Student: The target is a SpoIIAA-like protein from Pontibacter akesuensis: MIIYHNSIITLDYNPATDILSVALPDMQAHSISEVEHCLDIIAEHIVSYDVKKLLLDSSKAVVEVGDEAYRSLILQFSRQLMKTRLQKVARIATPVASQEHRANLVAEEVHQLNPAVAYENFTGRAAALDWLLL

The starting antibody Fv, numbered sequentially along each chain, is: VH: QVQLVESGGGLVKPGGSLRLSCAASGFTFSSVWMSWVRQAPGKGLEWVGRILVKALDYTTDYAAPVKGRFTFSRDDSKNTLYLQMSSLKTEDTALYYCTTEHEFLPDTLKGFDYWGQGTLVTVSS VL: DIQMTQSPSSLSASVGDRVTITCRASQSVKKMLNWYQQKPGKAPKFLIYAAKRLAGGVPSRFRGSGSGTDFTLTISSLQPEDFATYYCQQAFTITPTFGQGTKVEIK

Predicted complex (target, then binder):
């Protein structure tokens, strides 16, 4: 069920599984403030729907910002999620190795910040969904 | 000023077909999710279905009683929503409203906030 | 589909009375519940969203509350323009469903 749509993201929520799915587009054409706004929208819907399981599809997401700006965005998003009852996050990885390396470094910091949330990276959607359902 | 004006209702026999229209003004029609809601005489409200926007491929959702018999479409250049009804049954007799479906941030809830006056469809032998 | 059951089906009340209408969902709809007001011969009017938020132009005598399966609409001091039929509606699933309605009549 699509519960939100704008020019950048679409939020798809399945009430039967309690999974919120978000496909992140190629972010090269978007400012850091636009990306931050999208992350805020995701967090707001997690609160409103009391979402327990999040699927982040980053497979097409190319974010051309400096490493510190990227880290700040993700840590801020993680702090917002600490205020929720979210239990599991599955991420579908981008095929861009340098971006995955940066993502993995930040993911270690996020885990230290919020160790109660299970987090896993996947190469495909089917495996990510199977893991969220465990 | 938001306005929704339905038309095309009338008397039709069971098994017949009818096309309803909803003319919209006072808002950016192409950006808004649209629904049909019906009300049988002396009865409550029943959601019939919705149609999304172009960016979402005009995806449609239908209530179970009408699925396969009703088809929604929209013409964003004419600010008009359409309901094509076929294989009509006596239980389809109702006043048909078109309505807008908006999300209310920060509460992220969708609601049917603007309604037309309705157009009456009577299915009788 | 989620069934929505309103109670009572009708009630009679006087101007100035406190009126309470209940809505029960067959399963949790979290806070995704709307209320509508419909006067005879008129289209429904959007009244309350997210269980408790007033739509624009709705008087403060209307109050919504609840979450999960049990919701209430309260009119703290009934006015002549409040005699109408009230509907709850869940917005939690792809198929929104309405309660059967509660008719509020003059005593």
């Amino acid at each position: 069920m699509i519960i939100y749509h704008n020019s950048i993201i679409t939020l798809d929520y399945n009430p039967a599984t309690d999974i919120l799915s978000v496909a992140l587009p190629d972010m090269q054409a978007h400012s850091i403030s636009e990306v931050e706004h999208c992350l805020d929208i995701i967090a707001e819907h997690i609160v409103s729907y009391d979402v327990k399981k999040l699927l982040l599809d980053s497979s097409k997401a190319v974010v051309e910002v400096g490493d510190e700006a990227y880290r700040s965005l993700i840590l801020q998003f993680s702090r917002q999620l600490m205020k929720t009852r979210l239990q599991k996050v599955a991420r579908i990885a981008t095929p861009v190795a340098s971006q995955e390396h940066r993502a993995n470094l930040v993911a270690e910091e996020v885990h230290q910040l919020n160790p109660a949330v299970a987090y896993e990276n996947f190469t495909g959607r089917a495996a990510a969904l199977d893991w969220l359902l465990l | 000023q938001v306005q929704l004006v339905e038309s095309g209702g009338g008397l039709v026999k069971p098994g017949g077909s009818l096309r309803l229209s909803c003319a919209a003004s006072g808002f950016t029609f192409s950006s808004v999710w649209m629904s049909w809601v019906r009300q049988a005489p002396g009865k409550g409200l029943e959601w019939v279905g919705r149609i999304l926007v172009k960016a979402l491929d005009y995806t449609t959702d239908y209530a179970a009683p009408v699925k396969g018999r009703f088809t929604f479409s929209r013409d964003d250049s004419k600010n008009t929503l359409y309901l094509q009804m076929s294989s009509l049954k006596t239980e389809d007799t109702a006043l048909y409203y078109c309505t807008t479906e908006h999300e209310f941030l920060p509460d992220t809830l969708k609601g049917f906030d603007y309604w037309g006056q309705g157009t009456l469809v009577t299915v009788s032998s | 589909d989620i069934q929505m059951t309103q109670s009572p089906s009708s009630l009679s009340a006087s101007v100035g009375d406190r009126v309470t209408i209940t809505c029960r969902a067959s399963q949790s709809v979290k806070k995704m519940l709307n209320w509508y007001q419909q006067k005879p011969g008129k289209a429904p009017k959007f009244l309350i969203y997210a269980a408790k938020r007033l739509a624009g132009g709705v008087p403060s005598r209307f109050r919504g509350s609840g979450s999960g399966t049990d919701f209430t609409l309260t009119i703290s001091s009934l006015q002549p323009e409040d005699f109408a039929t009230y509907y709850c509606q869940q917005a939690f699933t792809i198929t929104p469903t309405f309660g059967q309605g509660t008719k509020v009549e003059i005593k």

Tutor: Every structure and binding outcome here is computed, and none is measured.

Student: What does heavy Ala55Val do? This CDR-H2 alanine only grazes target His5.

Tutor: It is predicted to diminish binding relative to the starting design. No reliable pose emerges, so crowding by the larger valine is only a guess.

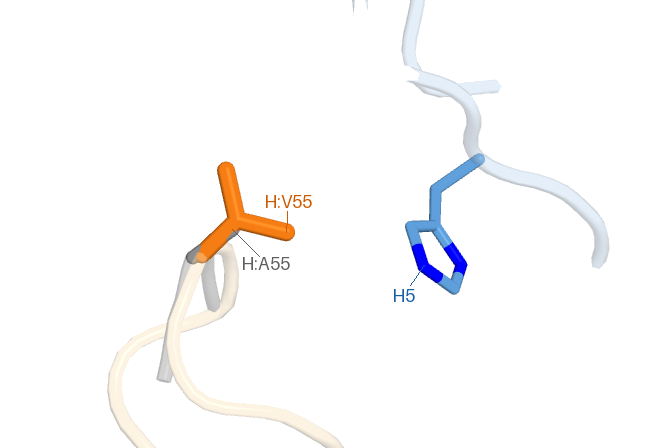
Heavy Ala55Val beside target His5, with the old side chain gray, the new one orange and target residues blue. The close-ups each come from a single predicted structure, whose polar contacts are dashed; the text follows the consensus of the predictions, so the two can differ.

Student: And light Met32Trp, in CDR-L1? The methionine rests against target Ser48 and Tyr49.

Tutor: Predicted affinity falls sharply, and the binder's placement becomes uncertain. A rigid indole may not fit where a flexible chain lies against this helix.

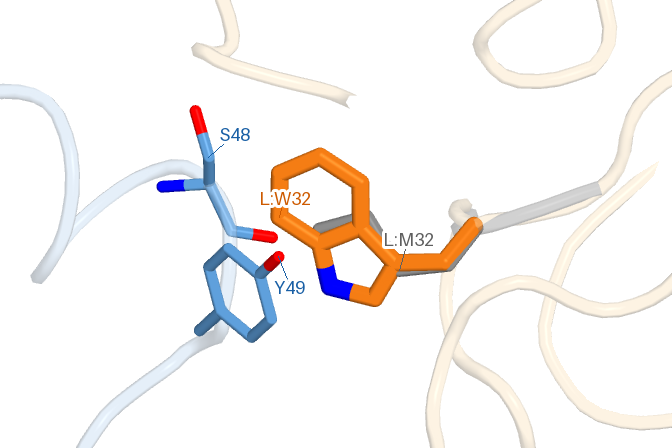
Light Met32Trp overlaid on the earlier pose, with target Ser48 and Tyr49.

Student: Heavy Leu56, in CDR-H2, packs against target Ile2 and His5. How does Leu56Ile fare?

Tutor: The modelled interaction gets weaker. Isoleucine is just as large and hydrophobic, and without a dependable pose the cause is unclear.

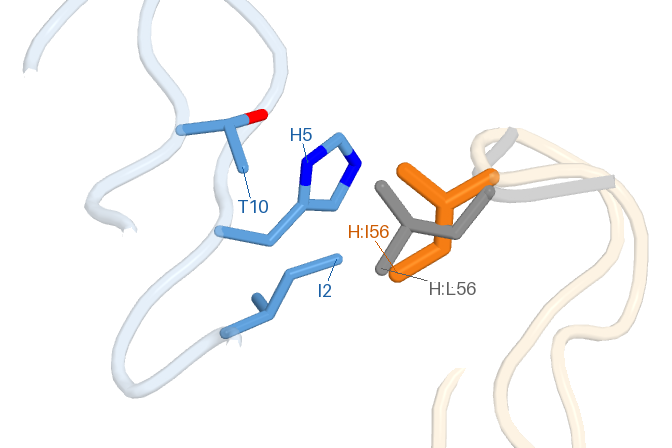
Heavy Leu56Ile with target Ile2, His5 and Thr10.

Student: What about light Ile94Phe, where CDR-L3 touches target Met1?

Tutor: It is predicted to be very harmful, leaving no trustworthy pose. The ring may suit this spot less well than a compact aliphatic group.

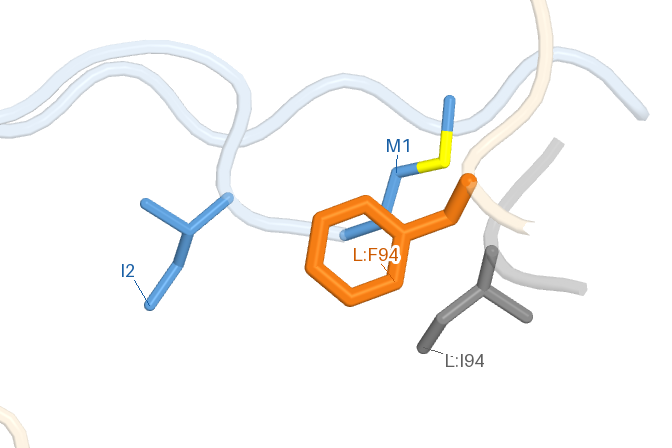
Light Ile94Phe with target Met1 and Ile2.

Student: Light Pro96, in the same loop, has no lasting target contact. What comes of Pro96Phe?

Tutor: Predicted affinity rises, and this design becomes the incumbent. Phe96 makes no steady contact either, but heavy Arg50 now hydrogen-bonds to the backbone of target Ile2, and heavy Leu52 packs against that residue. Light Lys30 trades its salt bridge with target Asp18 for one with Asp50, losing its backbone hydrogen bonds to target Tyr49 and Asp50. The ring probably acts indirectly, supporting the neighboring loops.

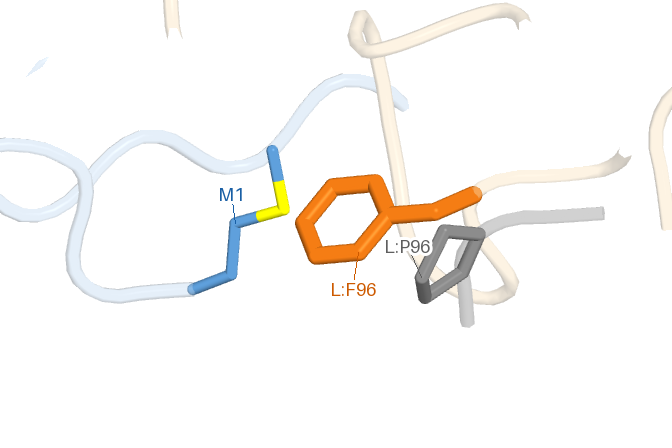
Light Pro96Phe with target Met1.

Student: Suppose heavy Leu56, still against target Ile2 and His5, takes a charge: Leu56Asp.

Tutor: Predicted binding hardly changes, so the incumbent stays. The pose shifts, and the aspartate hydrogen-bonds to target Tyr4 and His37. Heavy Asp57 bonds to target Ser7 and heavy Thr59 meets target His5, while heavy Trp33, Arg50 and Leu52 let go of target Ile2. Gains and losses seem to cancel.

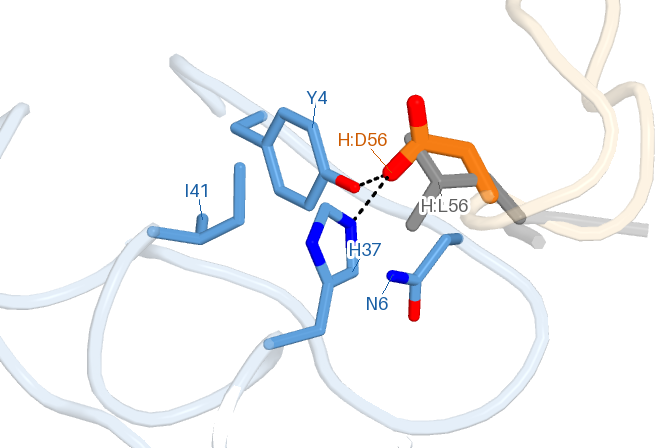
Heavy Leu56Asp, the old binder overlaid on the new pose, with target Tyr4, Asn6, His37 and Ile41.

Student: Light Lys30, in CDR-L1, packs on target Tyr49 and Asp50 and pairs with the latter's charge, yet sits near the positive target Lys52. How does Lys30Ile do?

Tutor: The modelled interaction gets much weaker, with no convincing pose. Isoleucine cannot form the salt bridge, which likely matters more than any repulsion it relieves.

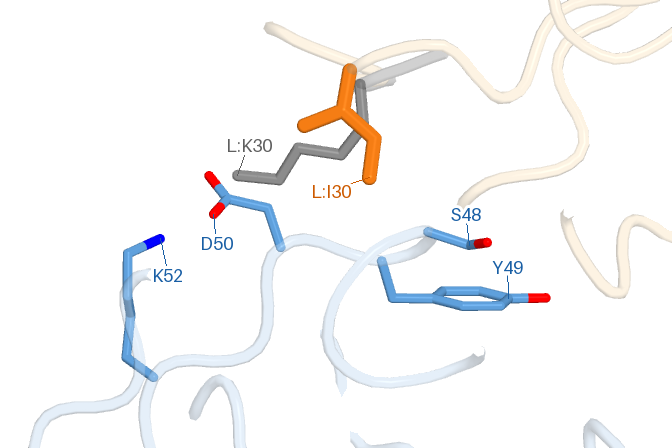
Light Lys30Ile overlaid on the earlier pose, with target Ser48, Tyr49, Asp50 and Lys52.

Student: And light Thr93Tyr? That CDR-L3 threonine lies against target Pro15.

Tutor: It is predicted to boost binding and joins Phe96 in the new incumbent. Tyrosine keeps the same partner. Aromatic rings pack well on proline, so a broader contact is a plausible reason.

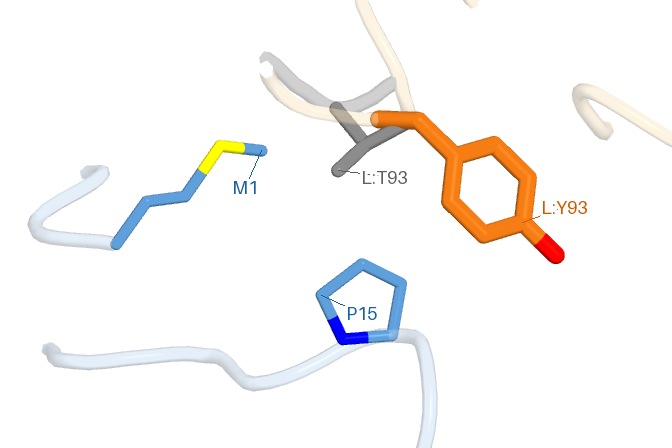
Light Thr93Tyr with target Met1 and Pro15.

Student: With those changes around it, light Ile94 still touches target Met1. What does Ile94Phe do now?

Tutor: Predicted affinity falls, though less steeply than before. Phenylalanine does pack on Met1 here, so the contact list offers no explanation. Both backgrounds favor isoleucine, perhaps for its shape.

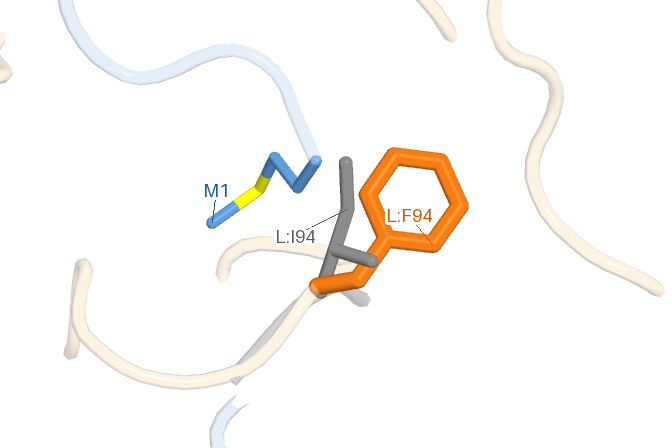
Light Ile94Phe with target Met1.

Student: What about heavy Arg50Glu, at the CDR-H2 arginine bonded to the backbone of target Ile2?

Tutor: That is predicted to diminish binding greatly, and no pose can be trusted. Glutamate is shorter, oppositely charged and unable to donate a hydrogen bond, so it presumably loses the hold on that strand.

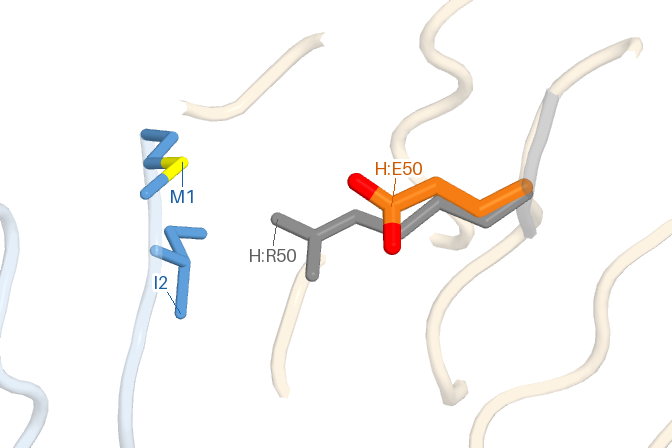
Heavy Arg50Glu overlaid on the earlier pose, with target Met1 and Ile2.

Student: Light Lys30 still pairs with target Asp50, near target Lys52. How about Lys30Met, similar in shape but neutral?

Tutor: Predicted affinity drops far below the incumbent's. The binder adopts a different pose, with methionine against target Asp40, Ile41 and Glu44. Taken with the isoleucine result, this suggests the position needs its charge.

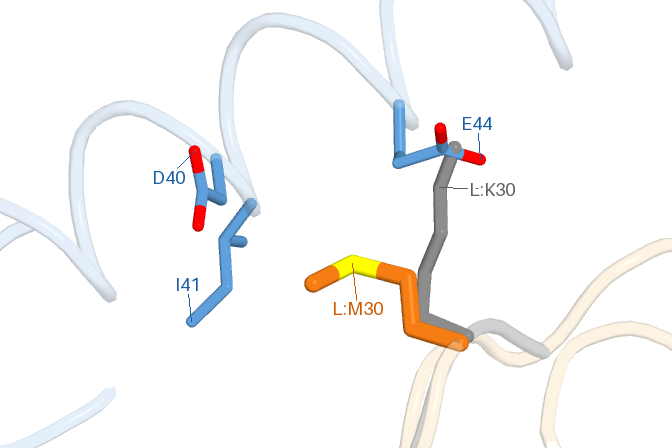
Light Lys30Met, the old binder overlaid on the new pose, with target Asp40, Ile41 and Glu44.

Student: Heavy Lys110, in CDR-H3, leans on target Ile3. What happens with Lys110Ser?

Tutor: It is predicted to be harmless, but no gain, so lysine stays. Serine keeps no steady contact, implying that this packing contributes little.

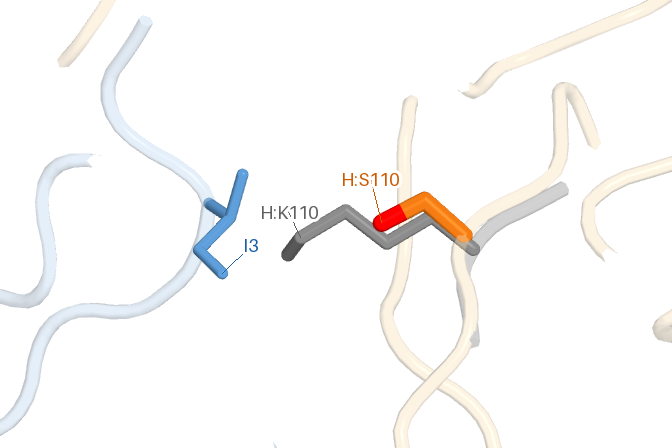
Heavy Lys110Ser with target Ile3.

Student: And heavy Leu56Val, shortening the side chain on target Ile2 and His5?

Tutor: The modelled interaction stays about level, and the incumbent stands. Valine keeps both partners and adds target Thr10, while heavy Thr59 reaches target Ile2. The position seems fairly tolerant once light Phe96 is present, though isoleucine was tried only without it.

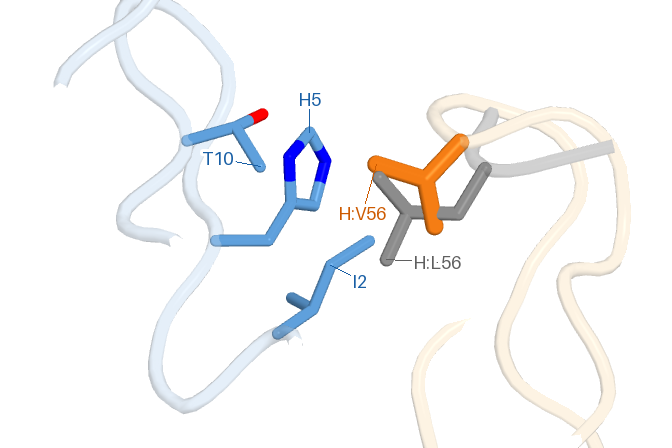
Heavy Leu56Val with target Ile2, His5 and Thr10.

Student: Light Phe96 now just brushes target Met1. What does Phe96Leu give?

Tutor: A large fall in predicted affinity. Leucine has no steady target contact, and heavy Arg50 and Leu52 lose the hold on target Ile2 that arrived with phenylalanine. This supports an indirect role for the ring, which hydrophobicity alone apparently cannot fill.

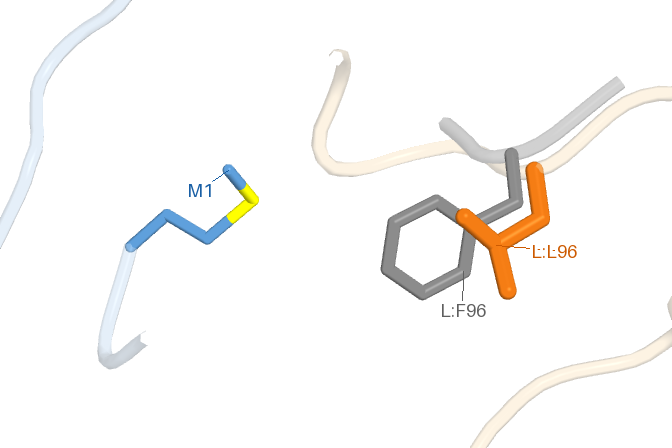
Light Phe96Leu with target Met1.

Student: Heavy Leu109, in CDR-H3, has no persistent target contact. What about Leu109Met?

Tutor: It is predicted to be helpful and becomes the incumbent. Methionine makes no steady contact either, so the gain is unexplained, though it might help the loop settle.

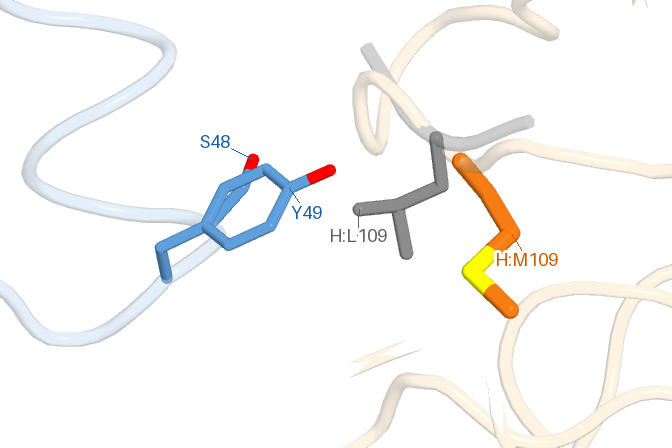
Heavy Leu109Met with target Ser48 and Tyr49.

Student: Which design is best overall?

Tutor: The one carrying light Pro96Phe + light Thr93Tyr + heavy Leu109Met. It has a confidently modelled interface and is predicted to bind far better than the start: VH: QVQLVESGGGLVKPGGSLRLSCAASGFTFSSVWMSWVRQAPGKGLEWVGRILVKALDYTTDYAAPVKGRFTFSRDDSKNTLYLQMSSLKTEDTALYYCTTEHEFLPDTMKGFDYWGQGTLVTVSS VL: DIQMTQSPSSLSASVGDRVTITCRASQSVKKMLNWYQQKPGKAPKFLIYAAKRLAGGVPSRFRGSGSGTDFTLTISSLQPEDFATYYCQQAFYITFTFGQGTKVEIK

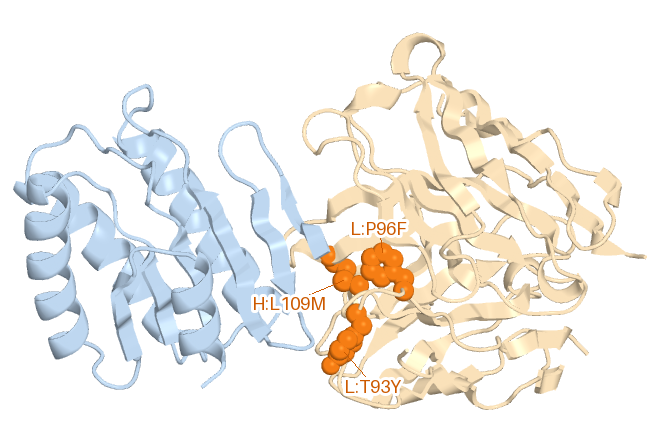
The final complex, target pale blue and binder pale orange, with side chains that differ from the start as orange spheres.

Student: So what does this target want from a binder?

Tutor: The predictions favor covering its N-terminal strand with heavy Trp33 and Leu52, a hydrogen-bond donor like heavy Arg50 at the backbone of target Ile2, and aliphatic light Ile94 on target Met1. Around target Pro15 they favor aromatics, light Phe92 and Tyr93, and at target Asp50 a positive light Lys30.

Along the target's helix, flexible light Met32 packs on Ser48 and Tyr49, while heavy Glu103 bonds to His45, and heavy Asp107 and Thr108 to Ser48, though those polar positions were never varied. Behind the interface, light Phe96 and heavy Met109 are preferred. Heavy positions 56 and 110 allow some latitude.

The predictions argue against neutralizing light Lys30, reversing the charge of heavy Arg50, removing the ring at light 96, or adding bulk at light 32, light 94 or heavy 55.